Mutating an antibody Fv against a SnoaL-like domain-containing protein

The target, a SnoaL-like domain-containing protein: MDTDKLIELTRNYVTLSNDHNLPFIQPLFADDATYHSAYFGEYKGSAVIHAMMTSFFTRFPDVHWEVAEYRGIEDNGVEFAFVITGLDASSGERVIRQGIERIYFTPDDLIKHIEVLKPHN

The starting Fv, with heavy and light chains each numbered sequentially: VH: QVQLVQSGAEVKKPGASVKVSCKASGYTFTNLVIHWVRQAPGQGLEWIGYIVGIKGIAYYNQKFKNRVTMTRDTSTSTAYMELSRLRSEDTAVYYCAREPLITTTSRRGMEIWGQGTTLTVSS VL: DIQMTQSPSSLSASVGDRVTITCKASQSILLGGKNSLNWYQQKPGKAPKLLIYAASSLQSGVPSRFSGSGSGTDFTLTISPVQAEDFATYYCQQGNLYSYTFGAGTKLELK

Modelled complex:
Amino acid sequence: MDTDKLIELTRNYVTLSNDHNLPFIQPLFADDATYHSAYFGEYKGSAVIHAMMTSFFTRFPDVHWEVAEYRGIEDNGVEFAFVITGLDASSGERVIRQGIERIYFTPDDLIKHIEVLKPHN
Amino acid sequence: QVQLVQSGAEVKKPGASVKVSCKASGYTFTNLVIHWVRQAPGQGLEWIGYIVGIKGIAYYNQKFKNRVTMTRDTSTSTAYMELSRLRSEDTAVYYCAREPLITTTSRRGMEIWGQGTTLTVSS
Amino acid sequence: DIQMTQSPSSLSASVGDRVTITCKASQSILLGGKNSLNWYQQKPGKAPKLLIYAASSLQSGVPSRFSGSGSGTDFTLTISPVQAEDFATYYCQQGNLYSYTFGAGTKLELK
Repeated sequence: MDTDKLIELTRNYVTLSNDHNLPFIQPLFADDATYHSAYFGEYKGSAVIHAMMTSFFTRFPDVHWEVAEYRGIEDNGVEFAFVITGLDASSGERVIRQGIERIYFTPDDLIKHIEVLKPHN
Repeated sequence: QVQLVQSGAEVKKPGASVKVSCKASGYTFTNLVIHWVRQAPGQGLEWIGYIVGIKGIAYYNQKFKNRVTMTRDTSTSTAYMELSRLRSEDTAVYYCAREPLITTTSRRGMEIWGQGTTLTVSS
Repeated sequence: DIQMTQSPSSLSASVGDRVTITCKASQSILLGGKNSLNWYQQKPGKAPKLLIYAASSLQSGVPSRFSGSGSGTDFTLTISPVQAEDFATYYCQQGNLYSYTFGAGTKLELK
């Protein structure tokens, strides 16, 4: 796939995430997509990922991702560093977290896998 | 050059079904959400639902109580809306409209509209 | 469902006037710090035309005399100065999550 196209798809995913647009996010995933986060574990299947994201936006009702740049990586992937900010509704405290995210795509432009990494190894 | 072209006017009897088509051109169909909106004579706009181009997932206004089905054919860049068990109050102009699924800006609304398809339901 | 109440239902204006149309949501539509509130213009026999998206963003090709404002439940479309081609019906519309709702419309007429 064209790297510029994959970056556009990734930028759109971040935009939809910042809009909390769960209905437009859900169809972006392949049915058998996987999601792994160094922070909160592994999710398999688009329905399970959607439920996890629904719970996440409920817990962080004003959460926002700031991303400066995107770069192509191997295996039809895109990587970006992010800063997330938001209110943690469970504690009442505002949080700031950094991370690295990698999104891998199928040949049909669907999200195959998301990997969320801590910024320090 | 980006446009949505809808199928022609329909006349139906109560109890029948209608299937309206909406062909997208000048843009990648899988990057779109296609809405369906109707307008009865002298009335306002009423949202029916939408279908997502890339995956064919549809969301419907609850008012239509399983009378509406939305489908699409990515090979022809065409969305379809079928309304069944027609009633006289279904007489309206039916529009398709696109909203970008793939965008660099937040929530864009229904940017481009088809020309409308007039449905008349009468005995 | 989120109901959208537009006011007024109609108004008269002269070319050059400042016109304000309001739209009130039955509950807040603020989500992720943003409002999915759009404004459309419709002339008789024509499809609607998008003017404003995301409460205040001007659609490409729309004159700057159109502006939108508001957040949460209360939204405003302003036309200043009104031009001859602006006499039409205006609709607000929310698109929050799984549901889309239009206001009943506001008809702007030549005085």

All structures were computer models, and the effects on binding were predicted from them rather than measured.

1. The first candidate carried light Y98→D in CDR-L3. In the starting design, which served as the initial reference, this tyrosine rested against target P23 and hydrogen-bonded to target H50. The mutation was predicted to diminish binding and was dropped. The aspartate only grazed P23 and made no bond to H50, probably because a short, charged side chain offered neither the tyrosine's reach nor a flat face for the proline ring.

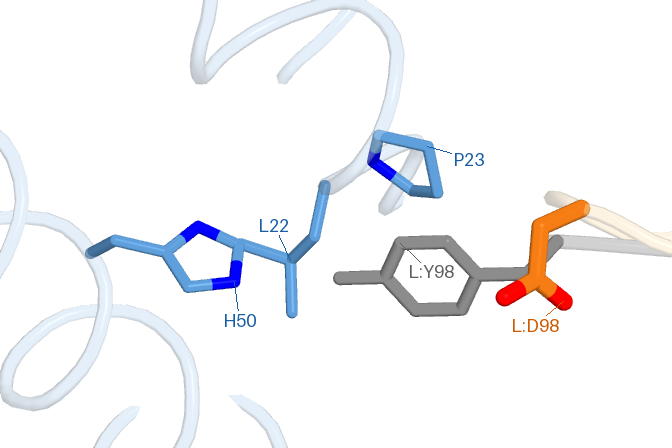
Light Y98→D near target L22, P23 and H50, with the old side chain in gray, the new one in orange and target residues in blue. Only one of the repeated predictions is pictured each time, with dashes for its possible hydrogen bonds; the text goes by what most predictions agree on, which may be fewer bonds.

2. Light Y100→F removed the hydroxyl from another CDR-L3 tyrosine, one that just brushed target F24. Predicted binding diminished, so the tyrosine stayed. The phenylalanine had no consistent contact with the target, while heavy R107 now lay against F24. The hydroxyl may have helped to position the neighboring loops, though the contacts gave no clear explanation.

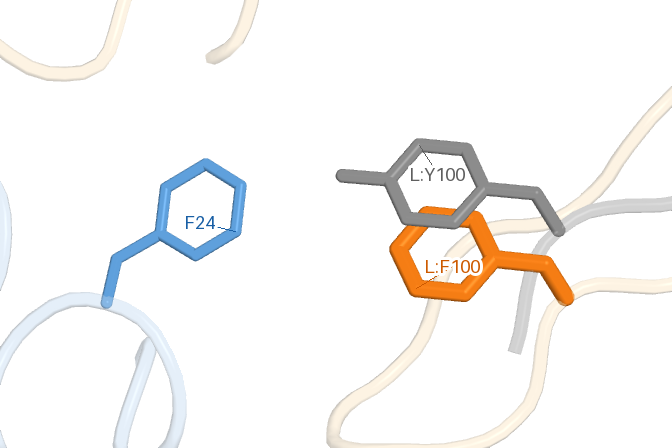
Light Y100→F, shown with target F24.

3. In CDR-H2, heavy I54→K placed a positive charge where isoleucine had leaned on target D109 and L110. Binding was predicted to be essentially unchanged, and the reference was retained. The lysine still touched L110 but formed no salt bridge with D109, and heavy Y59 picked up a contact with target P23. The lysine's hydrocarbon stem probably substituted for the isoleucine, with no evident benefit from its charge.

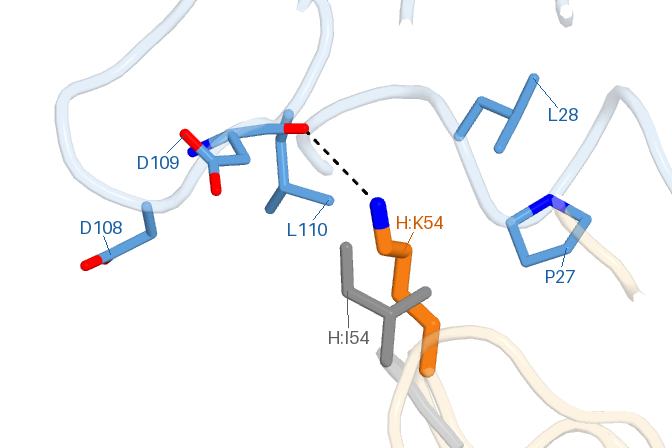
Heavy I54→K among target P27, L28, D108, D109 and L110.

4. Light Y98→T exchanged the tyrosine that met target P23 and H50 for a smaller residue that also bore a hydroxyl. This was predicted to diminish binding sharply, and it was not kept. The complex could not be modelled reliably, leaving the new contacts unknown. Threonine's hydroxyl, held close to the backbone, was plausibly unable to stand in for one at the far end of a ring.

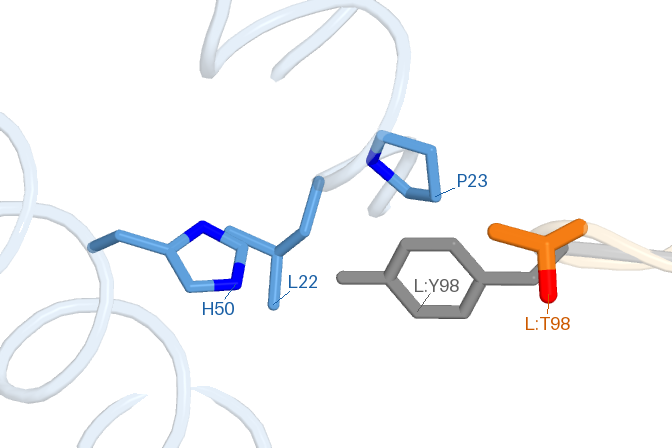
Light Y98→T with target L22, P23 and H50.

5. Light Y98→F preserved the ring that lay on target P23 and deleted only the hydroxyl that bonded to target H50. The candidate was set aside, as predicted binding was greatly diminished. No trustworthy arrangement of the two proteins emerged. The result suggested that a ring alone was insufficient here and that the hydroxyl mattered, perhaps through its bond to H50.

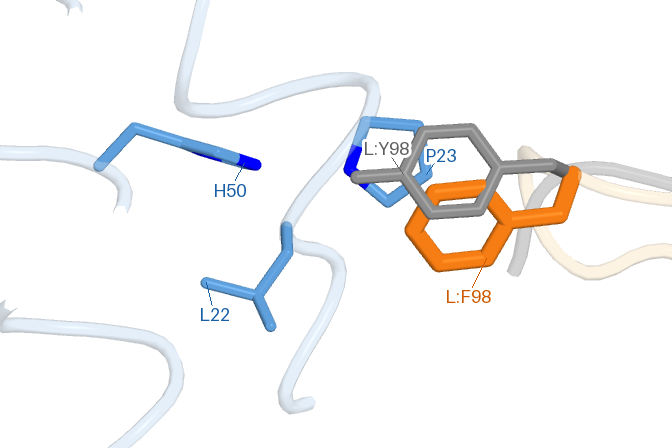
Light Y98→F overlaid on the earlier design's pose, with target L22, P23 and H50.

6. Heavy K55→V replaced a CDR-H2 lysine that lay along target P27, hydrogen-bonded to the backbone of target F29 and formed a salt bridge with target D31. Valine was predicted to diminish binding severely, and the lysine was retained. The modelled placement was too uncertain to assign contacts. A short, uncharged side chain could supply neither the hydrogen bond nor the salt bridge, which was the likely cause.

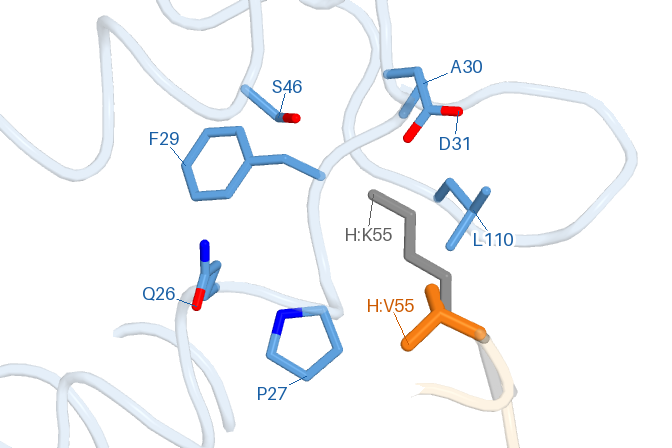
Heavy K55→V overlaid on the earlier design's pose, with target residues including P27, F29 and D31.

7. Light Y98→V put a small, branched hydrophobic residue in place of the tyrosine touching target P23 and H50. Predicted binding diminished steeply, leaving the starting design as the reference. Again there was no dependable model of the complex. Taken together, the substitutions implied that this position needed the ring and hydroxyl in combination, although the contacts did not explain why aspartate cost less than the others.

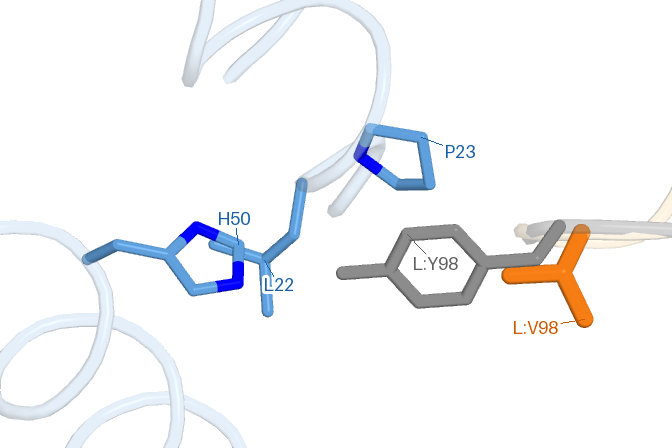
Light Y98→V beside target L22, P23 and H50.

8. Heavy T103→S removed a methyl group from a CDR-H3 residue whose backbone hydrogen-bonded to target N12. The mutation was predicted to boost binding, and this candidate became the reference. Serine made the same backbone bond, so the contacts did not account for the gain. Without threonine's branch, the loop may have settled more easily against the target helix.

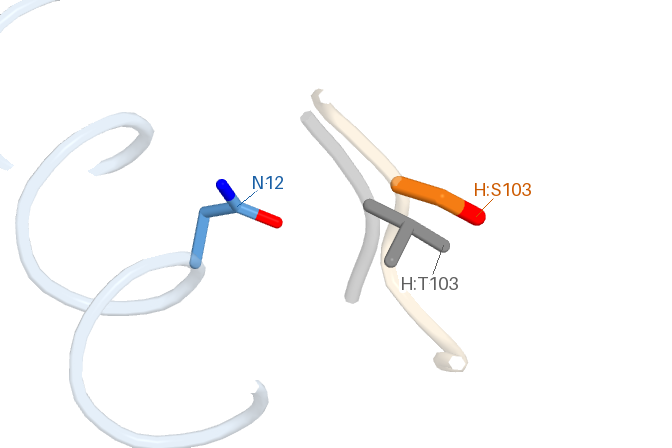
Heavy T103→S next to target N12.

9. With heavy S103 in place, light N35→L altered a CDR-L1 asparagine that had no persistent contact with the target. It was predicted to diminish binding and was discarded. Leucine did not engage the target either, but heavy R107 lost a hydrogen bond to the backbone of target D19. The effect was therefore probably indirect, with the polar asparagine helping to hold CDR-H3 in position.

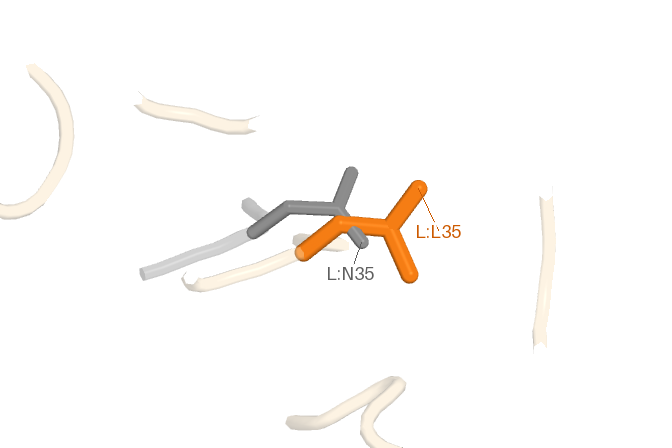
Light N35→L, with no target residue near enough to be shown.

10. Heavy Y59→A cut back a CDR-H2 tyrosine that hydrogen-bonded to target Q26. Predicted binding held about level, and the mutation was not carried forward. Alanine made no lasting contact with the target. The bond to Q26 apparently contributed little overall, perhaps because water could satisfy the same groups nearly as well.

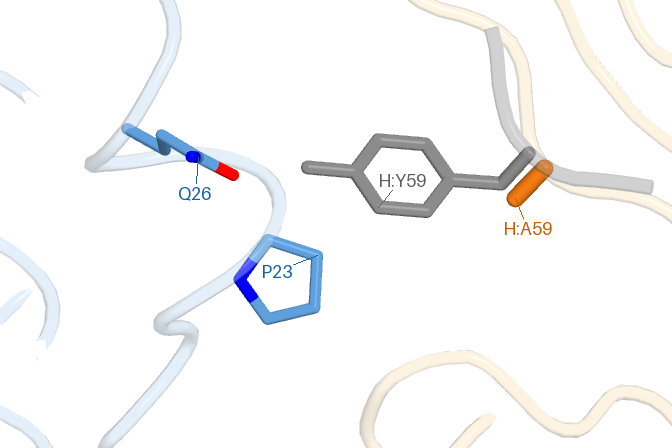
Heavy Y59→A with target P23 and Q26.

11. Heavy L101→F enlarged a CDR-H3 leucine that nestled against target F24 and L28 while its backbone hydrogen-bonded to target N12. The larger residue was predicted to diminish binding, so leucine remained. Phenylalanine touched F24 and L28 and also reached target P27, but its backbone bond to N12 disappeared, as did that of heavy S103. Accommodating the ring probably displaced the loop, costing more in hydrogen bonding than it returned in packing.

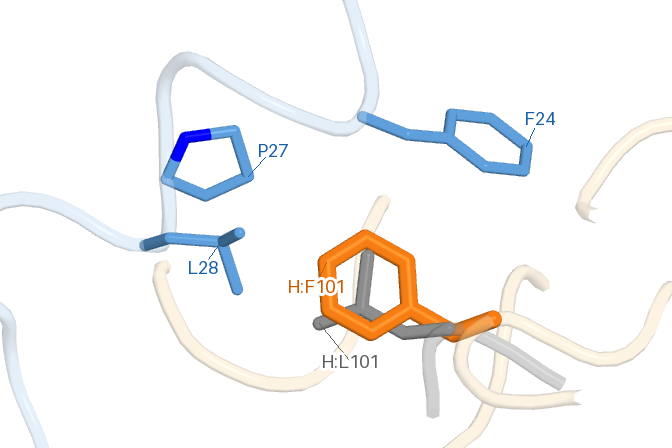
Heavy L101→F among target F24, P27 and L28.

12. Light L97→G removed a CDR-L3 side chain that, in the current reference, only skimmed target H20 and P23. A boost in binding was predicted, and the glycine joined heavy S103 in a new reference. Glycine itself made only glancing contact with target N21, P23 and F24, but heavy Y59 now pressed on P23 and heavy R107 on target D19. Less bulk or a more flexible backbone may have let these heavy-chain residues fit more closely.

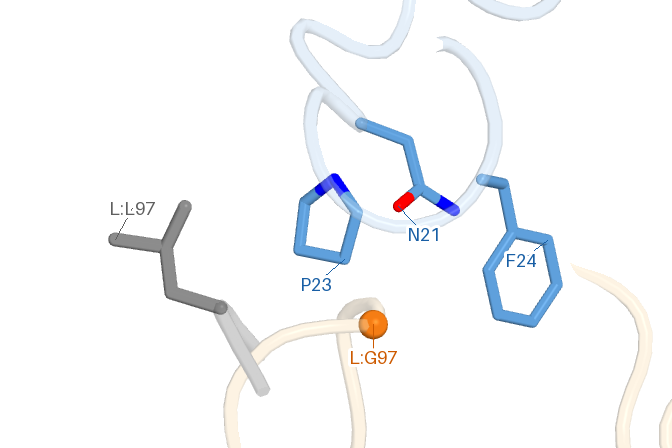
Light L97→G near target N21, P23 and F24, with the old binder superimposed on the new pose.

13. In CDR-H1, heavy V33→Y introduced a large aromatic residue where valine had sat against target F24. Binding was predicted to diminish greatly, and the reference stood. The tyrosine kept the contact and hydrogen-bonded to the F24 backbone, and heavy R107 gained a contact with target N21. Heavy L101, however, no longer lay against F24. The tyrosine probably crowded the leucine away, a disruption that the added hydrogen bond could not offset.

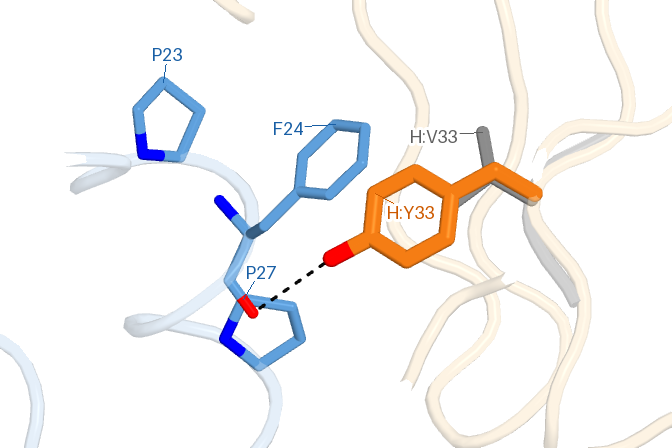
Heavy V33→Y with target P23, F24 and P27.

14. Heavy V52→F introduced a large aromatic residue in CDR-H2, where valine had touched target P27. This mutation was predicted to boost binding and was adopted. The phenylalanine spanned target F24 and P27, while heavy I57 gained contact with target Q26 and heavy L101 with P27. The ring likely filled available space over this hydrophobic patch, extending the packing without pushing its neighbors off the target.

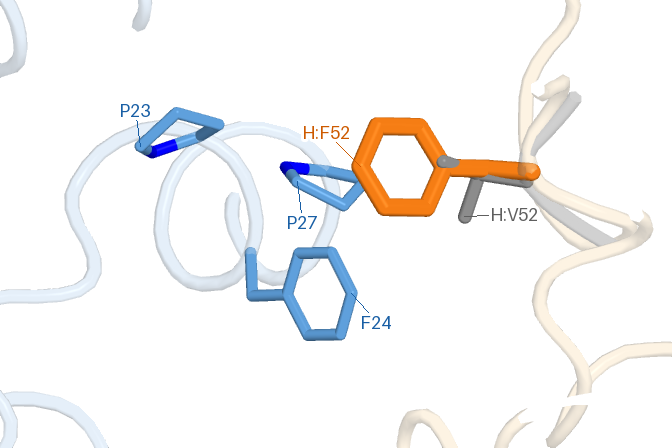
Heavy V52→F with target P23, F24 and P27.

The best design combined heavy T103→S, light L97→G and heavy V52→F. Together these mutations were predicted to boost binding greatly over the starting design, and the interface was modelled with confidence.

Its sequence was: VH: QVQLVQSGAEVKKPGASVKVSCKASGYTFTNLVIHWVRQAPGQGLEWIGYIFGIKGIAYYNQKFKNRVTMTRDTSTSTAYMELSRLRSEDTAVYYCAREPLISTTSRRGMEIWGQGTTLTVSS VL: DIQMTQSPSSLSASVGDRVTITCKASQSILLGGKNSLNWYQQKPGKAPKLLIYAASSLQSGVPSRFSGSGSGTDFTLTISPVQAEDFATYYCQQGNGYSYTFGAGTKLELK

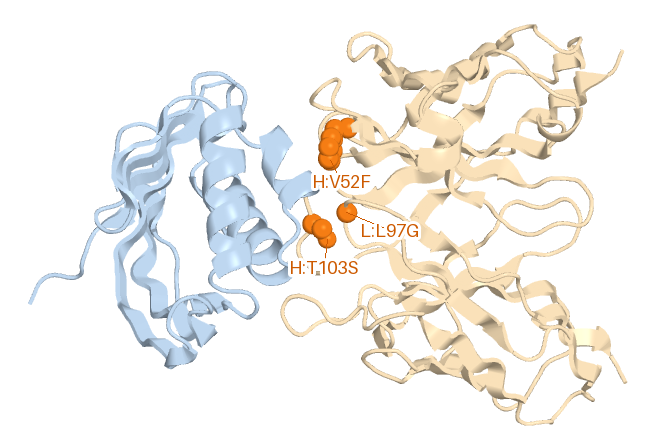
The whole final complex, with the target in pale blue, the binder in pale orange and the side chains that differ from the start as orange spheres.

The predictions favored a binder that covered the target's hydrophobic patch of F24, P27 and L28 with side chains sized to each position. That meant an aromatic ring at heavy 52, a small valine at heavy 33 and a leucine at heavy 101, with heavy Y50 and E99 also lining target F24. At light 98, beside target P23, tyrosine was preferred to every replacement tried, although its hydrogen bond to target H50 was not among the final contacts.

Around that patch, the favored design used the long, positive heavy K55 to reach target D31 and the backbone of target F29, while the backbones of heavy L101 and S103 bonded to target N12. Light K34 and heavy S106 and R107 engaged target D19, though no mutation tested them directly. Smaller residues were preferred at heavy 103 (serine) and light 97 (glycine), whereas heavy 54 tolerated lysine and heavy 59 tolerated alanine.

The predictions argued against replacing light Y98, putting a short nonpolar residue at heavy 55, or adding aromatic bulk at heavy 33 or 101. They also favored keeping light N35 and Y100, despite their scant contact with the target. Extra packing was favored where it left the existing contacts with target F24 and N12 intact.